Side-chain changes in a minibinder against ribosomal protein uL24

The site on Coxiella burnetii large ribosomal subunit protein uL24 posed a mixed chemical problem. Flexible, positively charged arginines and lysines lay beside exposed hydrophobic side chains and a short, partly polar helix, so a binder had to cover nonpolar surface while leaving charged and polar groups with partners or water.

Target sequence: MAIKKIKKDDTVIVITGRDKGRQGKVLKVLPNSRLLVEGINLVKKHVKPNPNKNEQGGILERELSIHVSNVAIYNPAAKKADRVGIKTLEDGSKVRIFKSNGEVIDV

Starting 68-residue minibinder: GLSRAERERLQRKFDETQRRVEELYEARPESAAAKRELEEANAENDYYLAALEGFPEYYAGPRDFIYQ

The predicted pose of the binder on its target:
Amino acid sequence: MAIKKIKKDDTVIVITGRDKGRQGKVLKVLPNSRLLVEGINLVKKHVKPNPNKNEQGGILERELSIHVSNVAIYNPAAKKADRVGIKTLEDGSKVRIFKSNGEVIDV
Amino acid sequence: GLSRAERERLQRKFDETQRRVEELYEARPESAAAKRELEEANAENDYYLAALEGFPEYYAGPRDFIYQ
């Protein structure tokens, strides 16, 4: 069972690429296994002032999406990248757990 | 901005590298060489995404998206 159950508001850590080692909160889960993660894959461009559109200009900066293969769920108790597991509770409902220590992710 | 032809070319490259990333990811690479291949494919894909979103001057090419 592979880690592919990352949801909005999870904290993830980047495990490869230019942002390796950085953590961020998942802002949005996108199609094609991509994520928008706060503070990750930031890109910048200079925008010229445009008085006709009441634009003052400057540097536009924002997150672009990244593929899920670049991240792992972050386990704060273990302070490391971890995997998502599924645990079925006694009432039949399912919760996500950190595989390394069995603790529930969804609190 | 981008001409229609340039946007279409970049879109094809983004789609192509996205499929490459998905193929490499689903193969569950174990070797260092296979993992580097996935990382490089992600870097190309990210470059084309940045270009399509209007950020081409920020990056000289896909290598800016590989961990340094």
């Amino acid at each position: 069972m592979a880690i592919k159950k990352i949801k909005k508001d999870d904290t993830v850590i980047v495990i490869t690429g230019r942002d390796k080692g950085r953590q961020g909160k998942v802002l949005k889960v996108l199609p094609n296994s991509r994520l928008l993660v706060e503070g990750i894959n930031l890109v910048k461009k200079h925008v010229k002032p445009n008085p006709n559109k009441n634009e003052q200009g400057g540097i536009l900066e924002r997150e672009l999406s990244i593929h899920v293969s670049n991240v792992a769920i972050y386990n704060p108790a273990a302070k490391k990248a971890d995997r998502v597991g599924i645990k079925t509770l006694e009432d039949g409902s399912k919760v996500r757990i950190f595989k390394s220590n069995g603790e529930v992710i969804d609190v | 901005g981008l001409s229609r032809a340039e946007r279409e070319r970049l879109q094809r490259k983004f789609d192509e590298t996205q499929r490459r990333v998905e193929e490499l990811y689903e193969a569950r690479p174990e070797s260092a060489a296979a993992k580097r291949e996935l990382e490089e494919a992600n870097a190309e894909n990210d470059y084309y995404l940045a270009a399509l979103e209007g950020f081409p001057e920020y990056y000289a090419g896909p290598r800016d998206f590989i961990y340094q």

All structures and binding outcomes described here were computed, and none was measured. Target residues are labelled as such, and all others belong to the binder.

In the starting model, helix 1 laid V21 and Y25 against target H67. On helix 2, D46 and E53 formed salt bridges with target R34 and R62, respectively, and L49 covered target L64. The following loop set F55, Y58 and Y59 along the strand around target K44, while F65 in helix 3 held target R18.

Variant 1. Once N45Q+L49H+I66E was introduced, the predicted interaction weakened greatly. N45 in helix 2 had grazed target R34, L49 had covered target L64, and I66 in helix 3 had brushed target G17 and R18. The variant could not be placed reliably, so its new contacts were unknown. A polar histidine facing a leucine was one plausible cause, but the changes could not be separated.

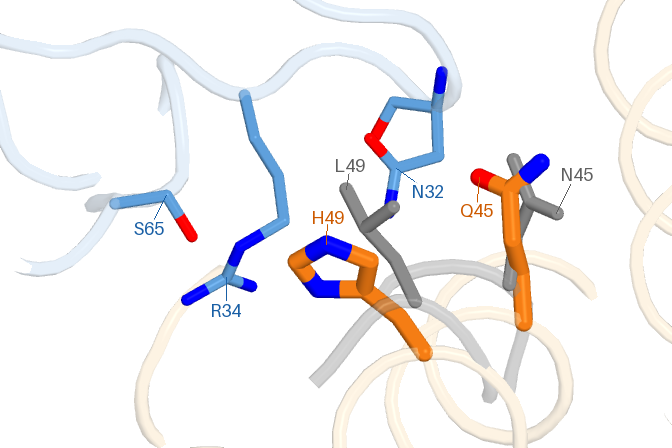
L49H and N45Q near target N32, R34 and S65, with the old binder laid onto the new pose, old side chains gray, new ones orange and target residues blue. Only one of the repeated predictions is pictured each time, with dashes for its possible hydrogen bonds; only those that persist from model to model count as bonds in the text.

Variant 2. E39A+D46E+I66L was evaluated, and was predicted to bind more weakly than the starting design. In helix 2, A39 gave up a hydrogen bond to the backbone of target G17, and E46 traded the salt bridge with target R34 for glancing contacts. L66 had no stable partner, and neighbouring F65 lost its hold on target R18. These losses may have outweighed new contacts from F14 to target R34 and from N42 to target N70.

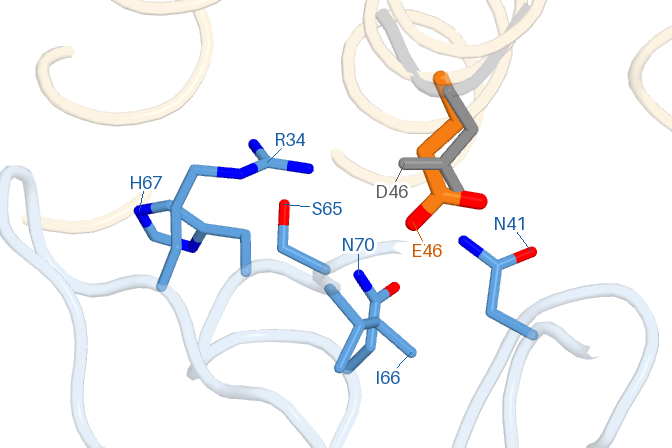
D46E among target R34, N41, S65, I66, H67 and N70.

Variant 3. E22I+F55L+Y59F sharply weakened predicted binding, and no trustworthy pose emerged. E22 in helix 1 had only skimmed the target, but the loop aromatics had been well engaged: F55 with target V43, K44, K45 and R62, and Y59 through hydrogen bonds to target R18 and the backbone of target L42. Removing a ring and a hydroxyl together may have undermined this patch.

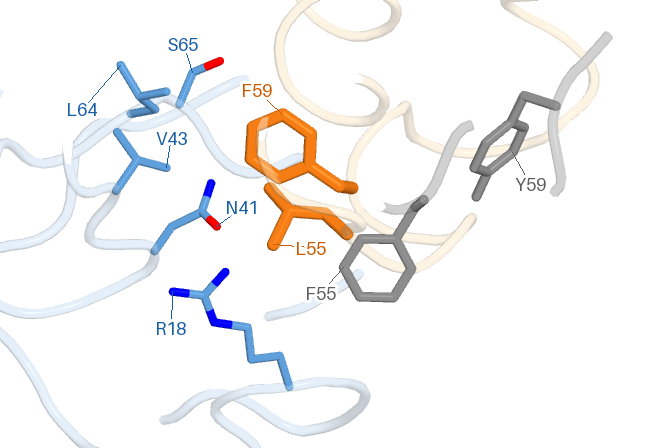
Y59F and F55L near target R18, V43 and L64, with the old binder laid onto the new pose.

Variant 4. E39A+D46E+P56G was flagged as a predicted affinity gain. A39 again only brushed target T16, while the longer E46 replaced the salt bridge with a hydrogen bond to target N70. N42 also engaged target N70, and F14 settled against target R34. Loop position 56 made no lasting contact as either residue. The contrast with variant 2 could have reflected glycine's flexibility, the retention of I66, or both. This became the best design so far.

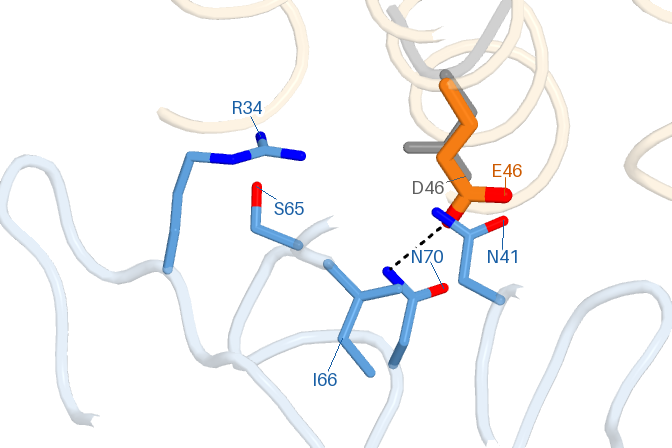
D46E beside target R34, N41, S65, I66 and N70.

Variant 5. For R28E+E37A+I66L, the computed verdict was detrimental. Loop position 28 and helix 2 position 37 stayed clear of the target before and after, and L66 grazed target G17 and R18 as isoleucine had. Y58 even gained hydrogen bonding to target H46, so the contacts did not explain the decline. Variant 4 was kept.

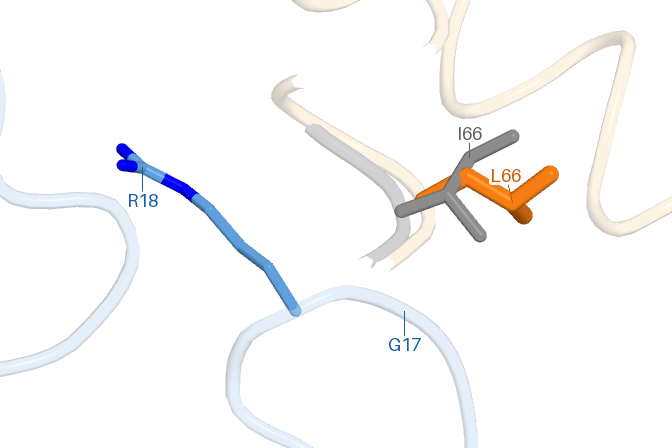
I66L next to target G17 and R18.

Variant 6. A39E+E46D+A51L was a large loss for predicted binding. E39 hydrogen-bonded to target T16 and D46 recovered the salt bridge with target R34, while position 51, also in helix 2, remained off the interface. However, F14 left target R34 and N42 left target N70. Those contacts may have been worth more than the salt bridge, although the bulkier L51 could also have disturbed the binder's own packing.

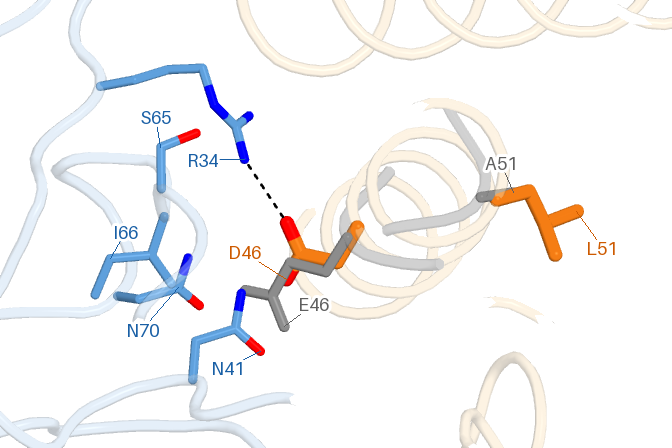
E46D and A51L, with target R34, N41, S65, I66 and N70.

Variant 7. With L49A+F65E+I66T in place, the modelled interaction became far weaker. L49 had covered target L64 and S65, whereas alanine scarcely reached the former. E65 lost phenylalanine's packing against target R18 and V43 and its backbone hydrogen bond, and T66 merely brushed target K44. The binder shifted, breaking the hydrogen bonds of Q18 in helix 1. This suggested that one or both of L49 and F65 had helped fix its position.

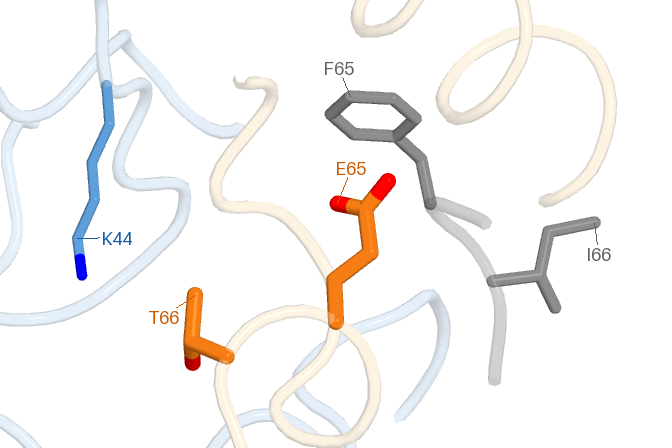
F65E and I66T near target K44, with the old binder laid onto the new pose.

Variant 8. On evaluation, E37A+G61S+I66L was predicted to bind more strongly than the best design so far. Neither position 37 nor loop position 61 held a target contact before or after, and position 66 still grazed target G17 and R18. Y58 gained a hydrogen bond to the backbone of target H46, but so had it in variant 5, which carried R28E instead of G61S. An effect of serine on loop shape was possible, though the contacts did not establish it. All three changes were carried forward.

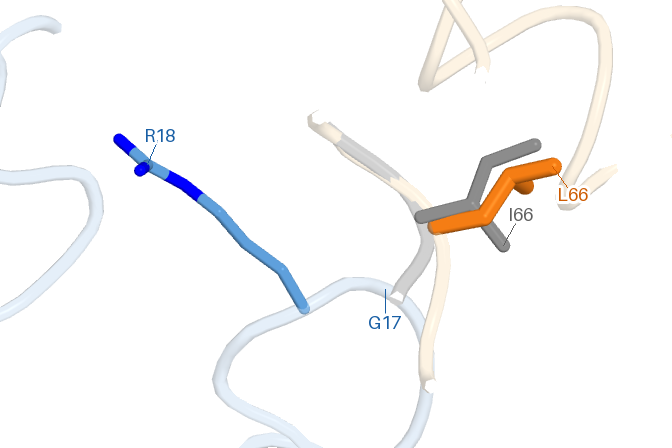
I66L alongside target G17 and R18.

Variant 9. E46Q+L49A+Y59F greatly weakened modelled binding. E46 had by now made only light contacts, and Q46 added hydrogen bonds to target R34 and the backbone of target S65. Against that, A49 uncovered target L64, and F59 lost the hydrogen bond that tyrosine had made to the backbone of target K44. The new polar contacts apparently could not compensate. Both L49A and Y59F had appeared in earlier large losses, though never alone.

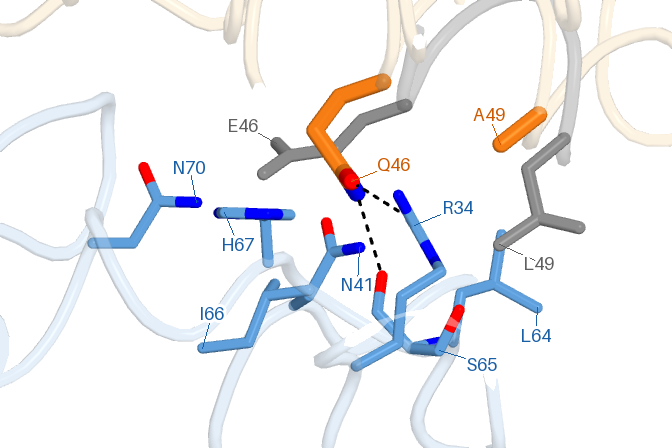
E46Q and L49A facing target R34, L64, S65 and I66.

Variant 10. A39E+G56P+L66I was flagged for a large predicted affinity loss. These reversions turned a light touch on target T16 into a hydrogen bond from E39, while P56 and I66 had no stable partners. F14 lost target R34, Q18 its bond to target N32, and N42 its bond to target N70. As in variant 6, restoring E39 coincided with losses at F14 and N42, hinting that the larger side chain changed how the helices sat.

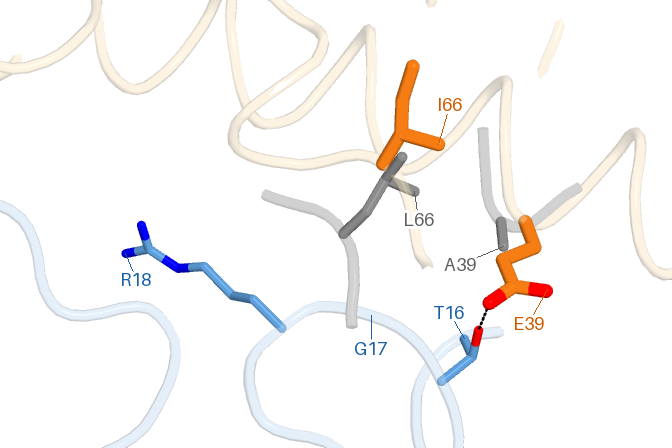
A39E and L66I by target T16, G17 and R18.

Variant 11. The computed verdict on V21Q+A39P+E53Q was strongly detrimental. Q21 kept valine's contact with target H67 and bonded to target R34, but F14 and Q18 both lost that arginine. Neutral Q53 gave up the salt bridge with target R62. P39 pressed more closely on target T16 than alanine had, yet proline lacks a backbone amide hydrogen and may have strained helix 2. Any of the three could have contributed.

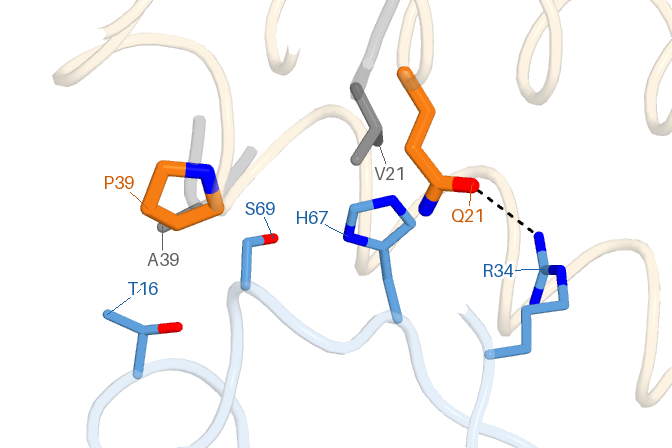
V21Q and A39P, with target T16, R34, H67 and S69.

Variant 12. N42Y+N45Q+L66E was a heavy loss for predicted binding and left no dependable pose. On helix 2, N42 had hydrogen-bonded to target S69 and N70, and N45 to target R34, while L66 had grazed target G17 and R18. Tyrosine may have been too large for the first site. However, Q45 and E66 had also occurred together in variant 1, which likewise could not be placed.

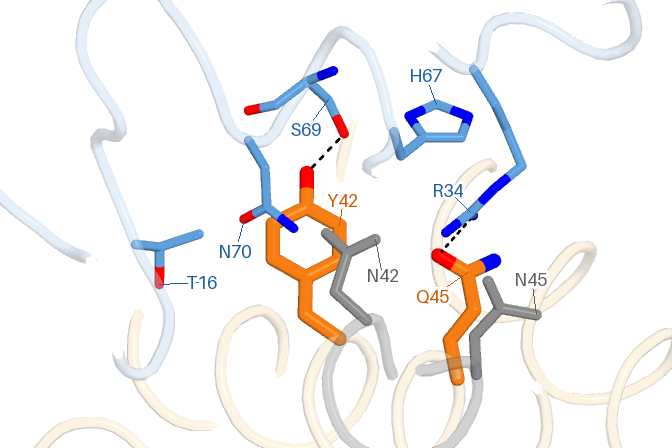
N42Y and N45Q near target T16, R34, H67, S69 and N70.

Variant 13. Once R28E+R63E was introduced, the predicted interaction strengthened slightly. Neither loop position 28 nor helix 3 position 63 contacted the target steadily as either residue, and Y58 lost its bond to the backbone of target H46. Direct contacts therefore offered no explanation. A more negative binder may have suited the basic target, although R28E had also been part of the weaker variant 5. Both changes were kept.

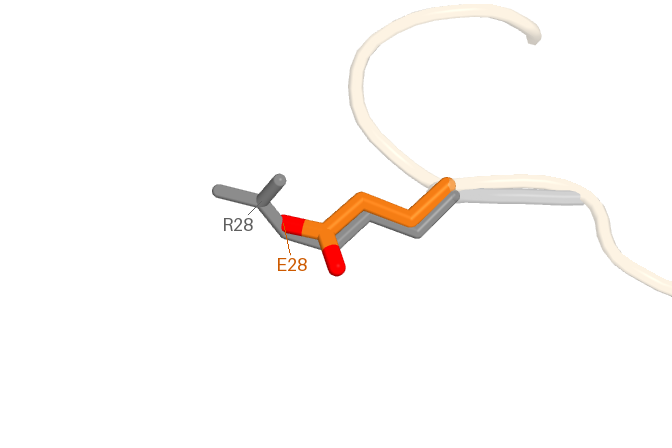
R28E, with no target residue close enough to be drawn.

Variant 14. E46N+A60P+L66I was evaluated, and was expected to bind far more weakly than the best design so far. N46, like glutamate, made only glancing contacts, and loop position 60 stayed off the target. I66 lacked the backbone hydrogen bond that L66 had by then formed with target R18. Elsewhere, L38, N42 and Y58 lost packing against target S69, N70 and K44, respectively. Proline beside the aromatic residues might have distorted their loop, but its effect was not isolated.

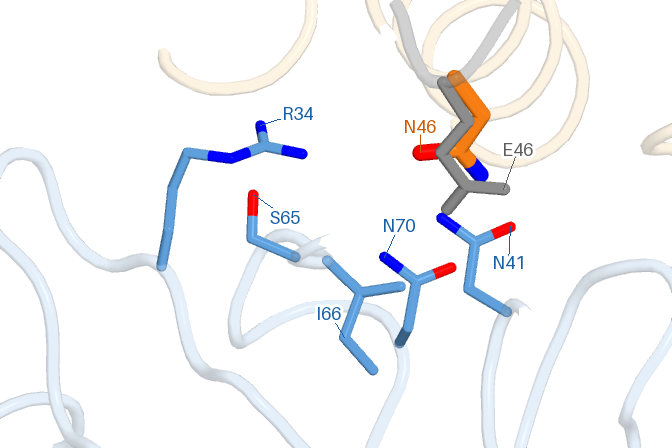
E46N amid target R34, N41, S65, I66 and N70.

The best design overall was variant 13, which carried R28E+E37A+E39A+D46E+P56G+G61S+R63E+I66L and was predicted, with a confidently modelled interface, to bind far better than the start.

Final sequence: GLSRAERERLQRKFDETQRRVEELYEAEPESAAAKRALAEANAENEYYLAALEGFGEYYASPEDFLYQ

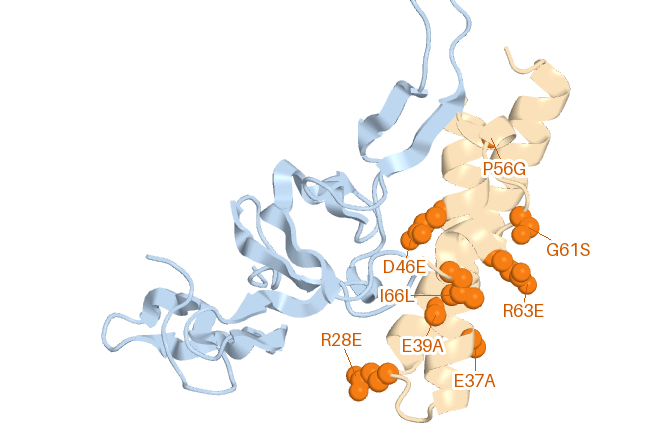
The whole final complex, with the target pale blue, the binder pale orange and side chains that differ from the start as orange spheres.

Against this target, the predictions favored aromatic side chains at F55, Y58, Y59 and F65, covering target V43 and the long stems of nearby lysines and arginines. They also favored leucine at 49 against target L64 and an acid at 53 opposite target R62. F14, Q18 and N45 surrounded target R34, V21 and Y25 covered target H67, and the compact amide of N42 bonded to target S69 and N70.

The predicted gains came from grouped changes around these anchors, including alanine at 39, glutamate at 46, and glycine and serine at loop positions 56 and 61. With the caveat that no change was tried alone, the predictions argued against shrinking the hydrophobic anchors or making them polar, removing the Y59 hydroxyl or the E53 charge, enlarging the interface asparagines, and placing proline in helix 2 or the aromatic loop.